# Mutating a minibinder against a chromo shadow domain-containing protein

The target is a chromo shadow domain-containing protein from Acrobeloides nanus.

Target sequence: NEPTQKKATVETPKEKPKESYGITRSDAVDFIIGVKKDEHDEELEALVKYKNGNDEFIPTSIVAELAPKDLIQYYESRLRFLQA

Starting binder: MKITLQLEFVDENGKPVFSPTFTLDSDDPDPEPFLAKLIKKILEYLQIPLGNKDSEFKEKLGRLLERVAEHVARLNPAWSLSELREIVRRLLRQ

Computed backbone of the complex, before any changes:
């Protein structure tokens, strides 16, 4: 009648390693949905949509290295010309 | 001549979240130095190298730079669009 002791220990990962991103594992990028700016990090993160249907925030420096064509396509789609 | 460009970054819902602007105001009399300065400014901010040999990357970069050239031609009719496009092509061959 003693209760069974249950262990629930969870590690708290500190930073996501570059190798964990799907883009590093050669998952095929479909397009970039959008970006965000983290207040704790000066770098923008891109929300990458994969052809398998998953999505993932990835720092733009990594996207520029591994899928630069998708990044430039996003930038081109966002380009506006302002009047004087 | 003064040209101002903007990138309107959006979130996953299409809402603008950050919109940096780029301005070049230059009295260059010839189109090549003007366009080269403008393109350099854009690419340096975006951290995009010109030397990537991937054909798909070059095609997409070319589309972005062609839009810049077209806008420059609209603002300065003394410079022909065909001349500006040739400058872009030379830059992409580097």
């Amino acid at each position: 009648n003693e209760p069974t002791q249950k262990k629930a220990t969870v590690e708290t990962p500190k930073e996501k390693p570059k190798e964990s991103y799907g883009i590093t594992r050669s998952d095929a990028v479909d397009f970039i949905i959008g970006v965000k700016k983290d207040e704790h990090d000066e770098e923008l993160e891109a929300l990458v949509k994969y052809k398998n249907g998953n999505d993932e925030f990835i720092p733009t420096s990594i996207v520029a290295e591994l899928a630069p064509k998708d990044l430039i396509q996003y930038y081109e789609s966002r380009l506006r010309f302002l009047q004087a | 001549m003064k040209i101002t460009l903007q990138l309107e970054f959006v979130d996953e819902n299409g809402k603008p979240v950050f919109s940096p602007t780029f301005t070049l105001d230059s009295d260059d009399p010839d189109p090549e130095p003007f366009l080269a300065k403008l393109i350099k400014k854009i690419l340096e901010y975006l951290q995009i190298p010109l030397g990537n040999k991937d054909s798909e990357f070059k095609e997409k970069l070319g589309r972005l730079l062609e839009r810049v050239a077209e806008h420059v031609a609209r603002l300065n009719p003394a410079w022909s669009l065909s001349e500006l496009r040739e400058i872009v092509r030379r830059l992409l061959r580097q």

Every structure and binding outcome described here is a computational prediction, not a measurement.

## F57V

The first reference, or design to beat, is the starting binder. Its F57, in helix 2, rests against target P68, K69 and I72. Does F57V make a stronger predicted binder, a weaker one, or neither?

Result: Neither, so the reference stays. Valine keeps P68 and K69 but misses I72, and binder L7 loses target R78. A smaller hydrophobic group appears sufficient here.

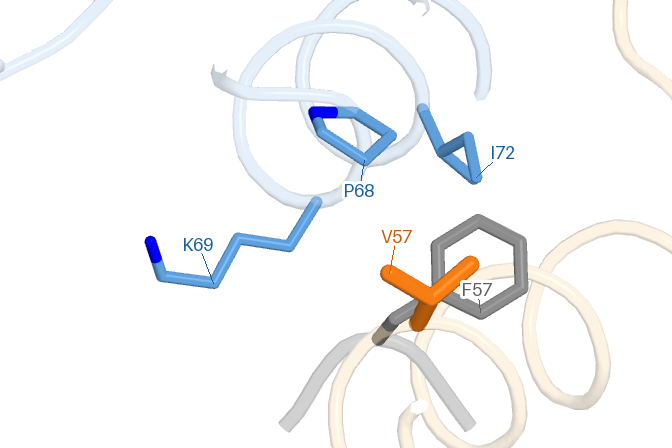
F57V beside target P68, K69 and I72, with the old side chain gray, the new one orange and target residues blue. Each close-up shows one of several predicted models, with close polar atoms joined by dashes; the discussion ignores those that don't recur across predictions.

## R74M

Binder R74, in helix 2, only grazes target F81. Is the prediction for R74M a gain, a loss or no change?

Result: No change, and the mutation is not kept. Methionine finds no lasting contact, while binder F9 and V10 stop packing against target L44 and R78, respectively. The arginine probably contributes little.

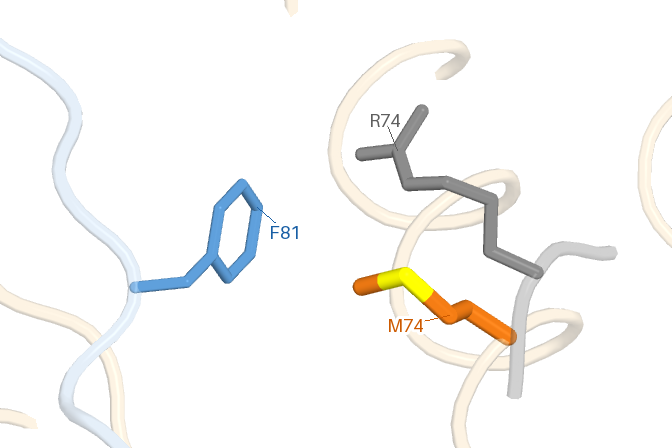
R74M near target F81.

## L46W

Binder L46, in helix 1, leans on target Y75. What is the expected binding outcome of L46W?

Result: Probably unchanged binding, so the reference stands. Tryptophan keeps Y75, adds a backbone hydrogen bond to it and reaches target L79. The site seems to have room for a large ring, though the added contacts bring no clear benefit.

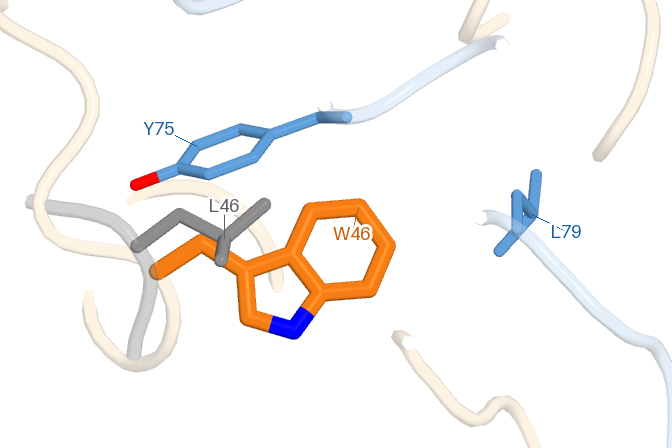
L46W with target Y75 and L79.

## E56Q

Binder E56, in helix 2, lies against target K69. With E56Q, would the modelled complex be more or less stable?

Result: About equally stable, and E56 stays. Glutamine makes the same contact, suggesting that a negative charge is dispensable beside this lysine.

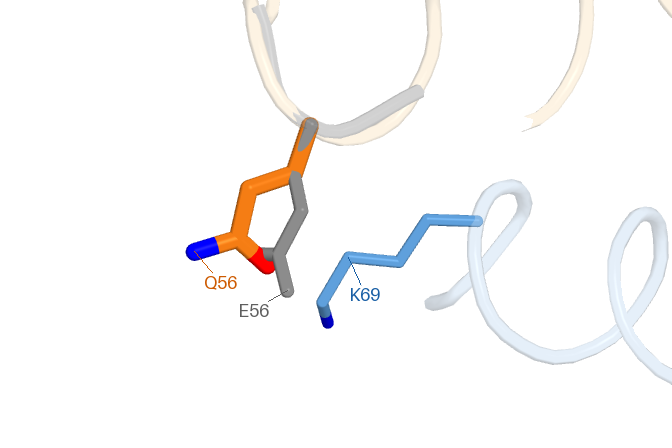
E56Q next to target K69.

## D11W

Binder loop residue D11 brushes target I33, G34 and V35. Would predicted binding suffer with D11W?

Result: No, it would hold steady, and the reference is unchanged. Tryptophan meets the target's K36, L47 and F57. Binder Q47 gains a hydrogen bond to target T60, while binder R67 stops packing against target E76. These gains and losses may offset each other.

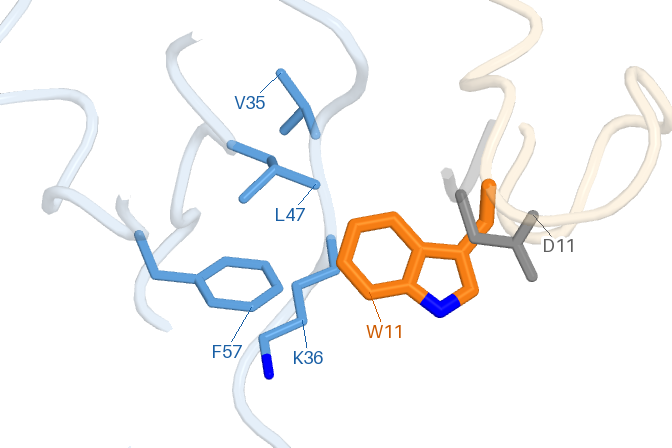
D11W among target V35, K36, L47 and F57.

## Q6R, V17L and H71Y

Binder Q6, in strand 1, pairs backbones with target R80 and touches L82. The binder's loop residue V17 skims target V35, and its helix 2 residue H71 contacts target F81. Do Q6R, V17L and H71Y make a stronger predicted binder, a weaker one, or neither?

Result: A stronger binder, which becomes the reference. The pose shifts: R6 now pairs backbones with target L82, replacing binder T4, and binder E8 pairs with target R80. Binder L7 gains target F81, Y71 hydrogen-bonds to the backbone of target A84, and L17 has no stable partner.

The strand has in effect slid by two residues, a step that keeps its side chains on the same face of the sheet. This register may fit better, but no single mutation can take the credit.

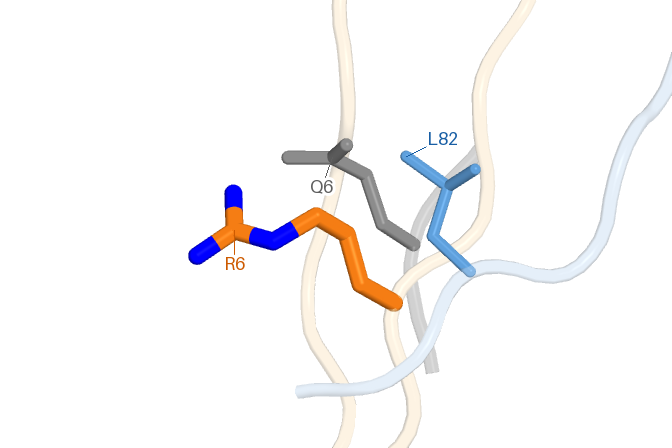
Q6R with target L82, the old binder overlaid on the new pose.

## L7V, V10T and Y45E

In binder strand 1, L7 touches target F81, while V10 pairs backbones with target R78 and lies against R78 and R80. Binder Y45, in helix 1, contacts target L44. Predicted gain, loss or no change from L7V, V10T and Y45E?

Result: Loss, and the candidate is dropped. V7 contacts target L79 and F81, but T10 and E45 make only glancing contacts, and binder Y71 loses its bond to target A84. More polar side chains may pack poorly here, although the mutations' effects cannot be separated.

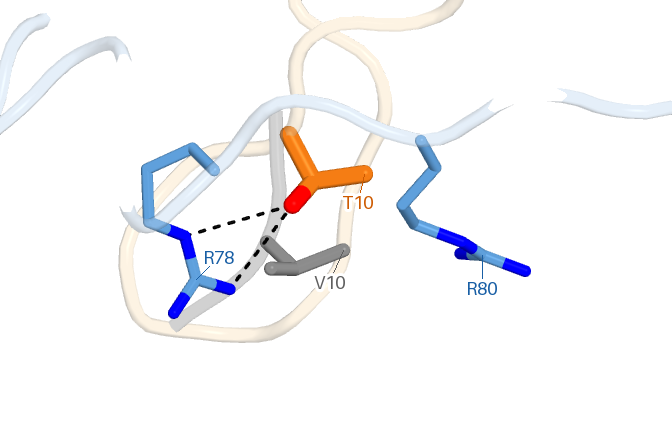
V10T alongside target R78 and R80.

## L46M

In the reference, helix 1 residue L46 touches target Y75 and L79, and its backbone hydrogen-bonds to Y75. What is the expected binding outcome of L46M?

Result: Probably improved binding, making this the new reference. Methionine retains only the packing against Y75. Binder L7 gains target L79, and the backbones of binder V10 and D11 gain hydrogen bonds to target R78, while binder L5, Y45 and I48 lose some packing. The flexible, unbranched side chain may let the binder's strand settle more favorably.

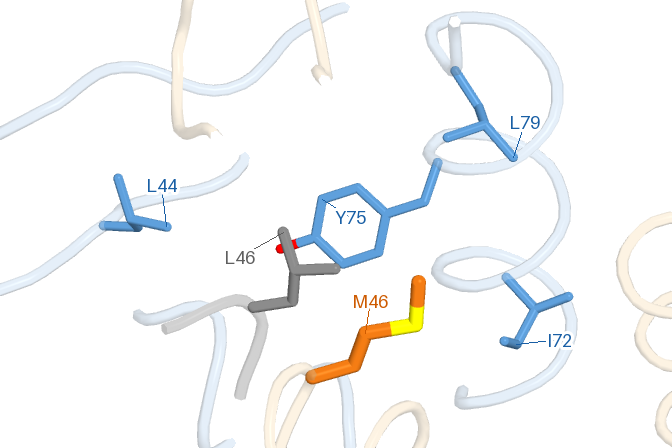
L46M amid target L44, I72, Y75 and L79.

## R67H

Binder R67, in helix 2, forms a salt bridge with target E76, hydrogen-bonds to the backbones of target E76 and L79, and touches F81. With R67H, would the modelled complex be more or less stable?

Result: Much less stable, so R67 stays. Histidine keeps only F81. Hydrogen bonds from binder V10 and D11 to target R78, and from binder E12 to target Y74, also disappear. Shorter and mostly neutral, histidine probably cannot replace arginine's reach and charge.

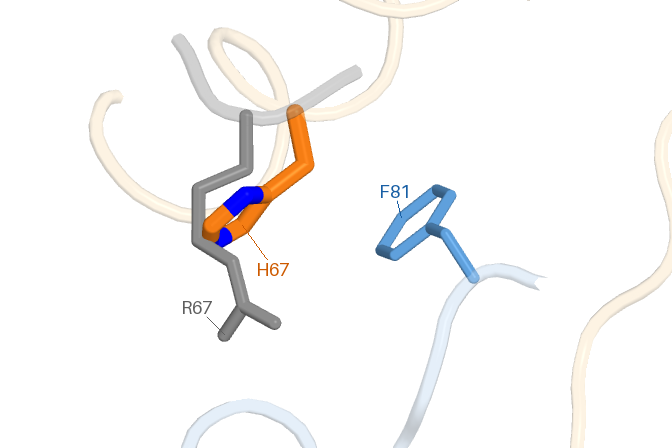
R67H with target F81, the old binder overlaid on the new pose.

## V10Y, L17Q and L64D

Binder strand residue V10 hydrogen-bonds through its backbone to target R78. Binder loop residue L17 now touches target V35 and bonds through its backbone to K37, while L64, in binder helix 2, contacts target E76. Would predicted binding suffer with V10Y, L17Q and L64D?

Result: Yes, severely, and the reference stands. No reliable pose emerges, so contacts cannot explain the loss. Repulsion between D64 and target E76 is one possibility.

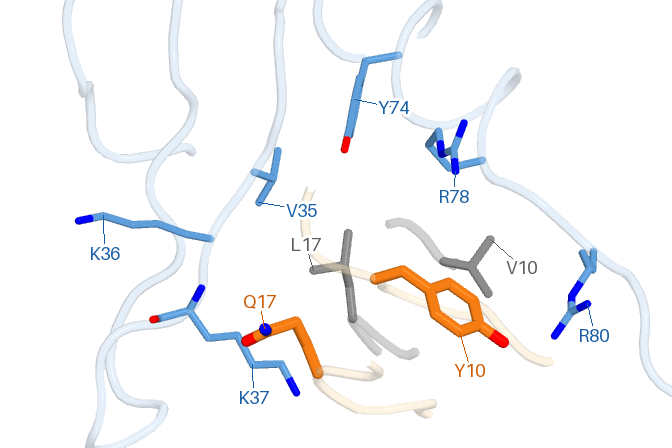
V10Y and L17Q overlaid on the reference pose, near target V35, K36, K37, Y74, R78 and R80.

## R67N

Binder R67 links helix 2 to target E76, L79 and F81. Does R67N make a stronger predicted binder, a weaker one, or neither?

Result: A much weaker binder, which is set aside. Asparagine touches F81 but loses the salt bridge and the bonds to the target backbone. Histidine shows the same pattern, suggesting that polarity alone is insufficient and that this position needs a long, positively charged donor.

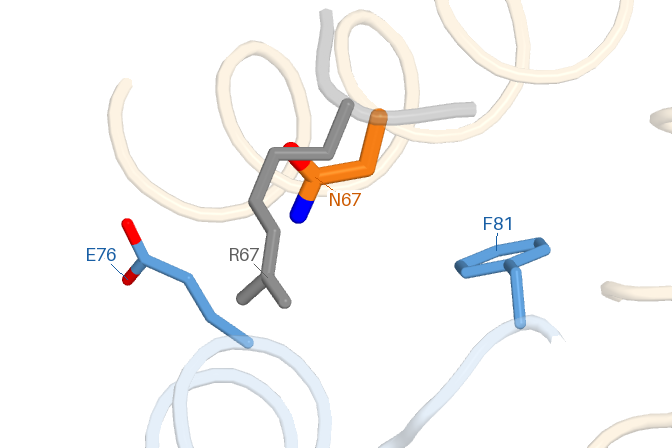
R67N with target E76 and F81, the old binder overlaid on the new pose.

## R6W, F18L and V68I

Binder strand residue R6 pairs with target L82, loop residue F18 lies against target L44 and Y75, and helix 2 residue V68 meets target F81. Predicted gain, loss or no change from R6W, F18L and V68I?

Result: A large loss, so none is kept. W6 holds L82 and adds target Q83, and I68 retains F81, but L18 trades its partners for target K36. The pose shifts, and hydrogen bonds to target R78 and Y74 are lost. Removing the F18 ring may contribute, though this candidate does not isolate it.

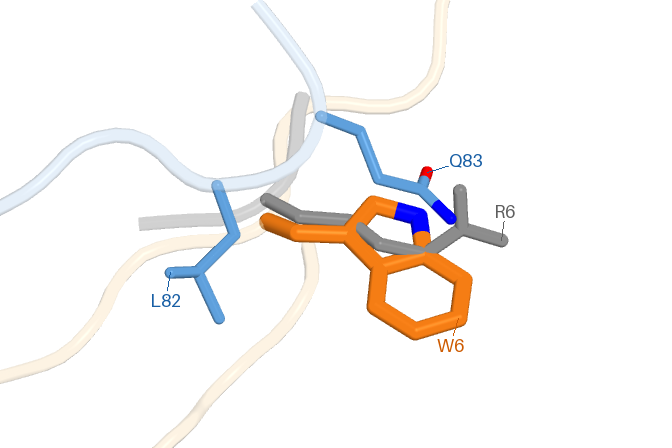
R6W with target L82 and Q83, the old binder overlaid on the new pose.

## L17Y, Q47D and I48L

In the binder's loops, L17 contacts target V35 and K37, Q47 touches target S61, and I48 sits against target A64, P68 and I72. What is the expected binding outcome of L17Y, Q47D and I48L?

Result: Probably diminished binding, and the reference remains. Y17 hydrogen-bonds to target V35 and Y74, D47 bonds to target T60 and S61, and L48 nestles against target L71, I72 and Y75. However, binder V10, D11 and E12 lose bonds to target R78 and Y74. The new polar contacts may not repay that loss and the cost of shedding water.

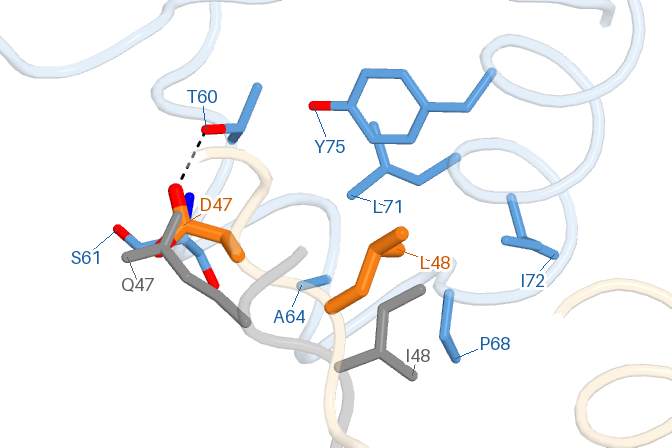
Q47D and I48L with target T60, S61, A64, P68, L71, I72 and Y75.

## E8D, F18L and L64H

Binder strand residue E8 pairs backbones and forms a salt bridge with target R80, and also touches L82. The binder's loop residue F18 contacts target L44 and Y75, and its helix 2 residue L64 meets target E76. With E8D, F18L and L64H, would the modelled complex be more or less stable?

Result: Far less stable, and the candidate is discarded. The binder cannot be placed with confidence, so its contacts are unknown. A shorter acid might strain the salt bridge, while the other mutations might weaken hydrophobic packing.

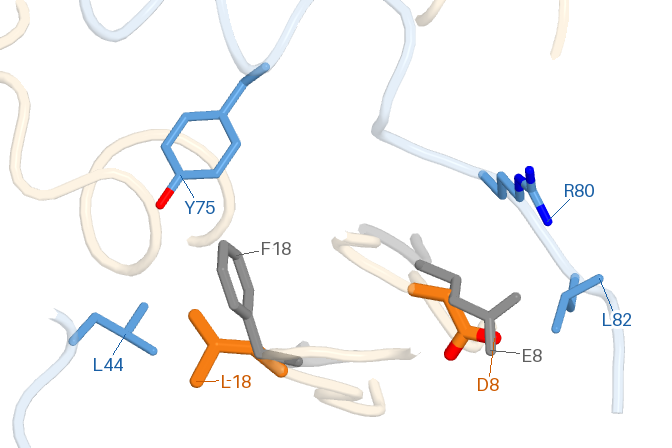
E8D and F18L with target L44, Y75, R80 and L82.

## F57Y

Binder F57, in helix 2, still covers target P68, K69 and I72. Would predicted binding suffer with F57Y?

Result: Yes, greatly, so F57 stays. Tyrosine keeps the same partners, and binder Q47 gains a bond to target T60. Yet binder I48 loses target A64 and P68, and binder P49 loses target E65. Since valine is tolerated in the starting design, the trouble may be the added hydroxyl displacing the nearby loop.

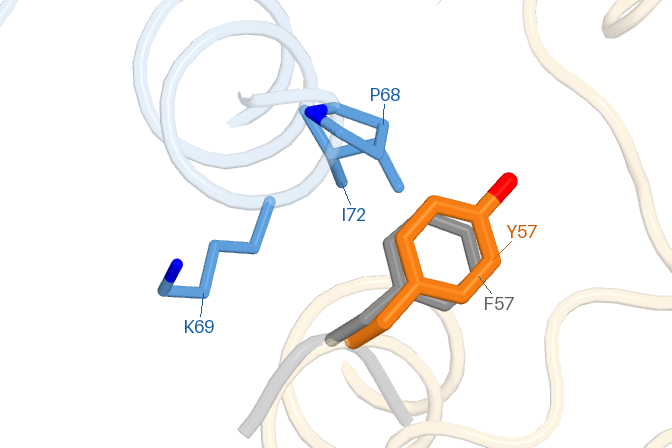
F57Y against target P68, K69 and I72.

## K60L

Binder K60, in helix 2, lies along target K69 and Q73 and hydrogen-bonds to Q73. Does K60L make a stronger predicted binder, a weaker one, or neither?

Result: A much weaker binder, and K60 is retained. Leucine contacts target K69 and I72 but cannot bond to Q73. The strand also slips toward its starting register, with binder R6 pairing with target R80 instead of L82. The lysine's bond may therefore help position the whole binder.

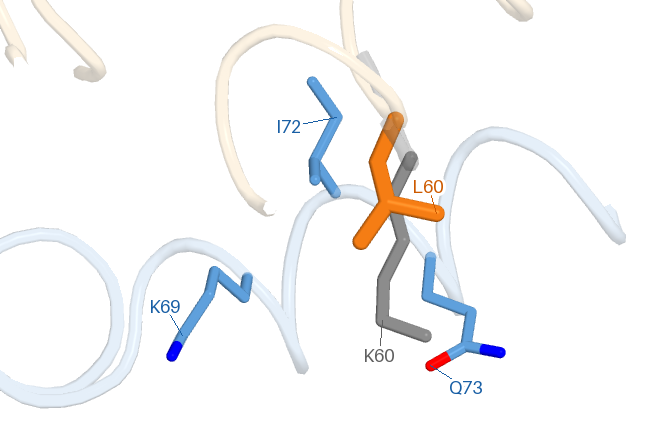
K60L beside target K69, I72 and Q73.

## F9N, K60P and L64Q

Binder strand residue F9 rests on target Y75 and L79. In binder helix 2, K60 contacts target K69 and Q73, and L64 touches target E76. Predicted gain, loss or no change from F9N, K60P and L64Q?

Result: A large loss, leaving the reference in place. There is no dependable pose to interpret. Proline may disrupt the helix, and the amides remove hydrophobic surface, so any of these mutations could contribute.

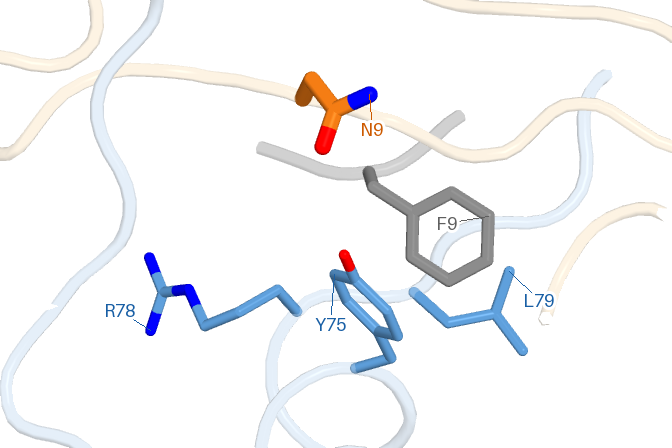
F9N overlaid on the reference pose, near target Y75, R78 and L79.

## The design with Q6R, V17L, L46M and H71Y

The best design overall carries these four mutations and is predicted to bind far better than the start, with a confidently modelled interface.

Final binder: MKITLRLEFVDENGKPLFSPTFTLDSDDPDPEPFLAKLIKKILEYMQIPLGNKDSEFKEKLGRLLERVAEYVARLNPAWSLSELREIVRRLLRQ

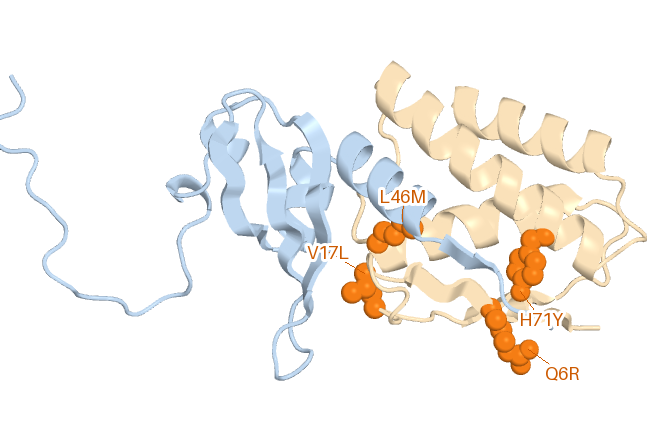
The final complex, with the target pale blue, the binder pale orange and side chains that differ from the start as orange spheres.

## What this target wants from a binder

The predictions favor a strand whose positions 6, 8 and 10 pair backbones with target L82, R80 and R78, with binder E8 adding a salt bridge to R80. Hydrophobic binder residues L7, F9, F18, M46 and V68 cover target L44, Y75, L79 and F81. Methionine is preferred over leucine at 46 in this pose.

On binder helix 2, the models favor long, positively charged hydrogen-bond donors: R67 for target E76 and the nearby backbone, and K60 for target Q73. Binder position 57 suits a nonpolar side chain facing target P68. Positions 11, 56 and 74 appear more tolerant, at least in the starting binder.

The predictions argue against shortening binder R67, making position 60 nonpolar or adding a hydroxyl to F57. Less certainly, because the evidence comes from combined mutations, they discourage shrinking F18 or placing polar side chains at binder positions 9, 10 and 64.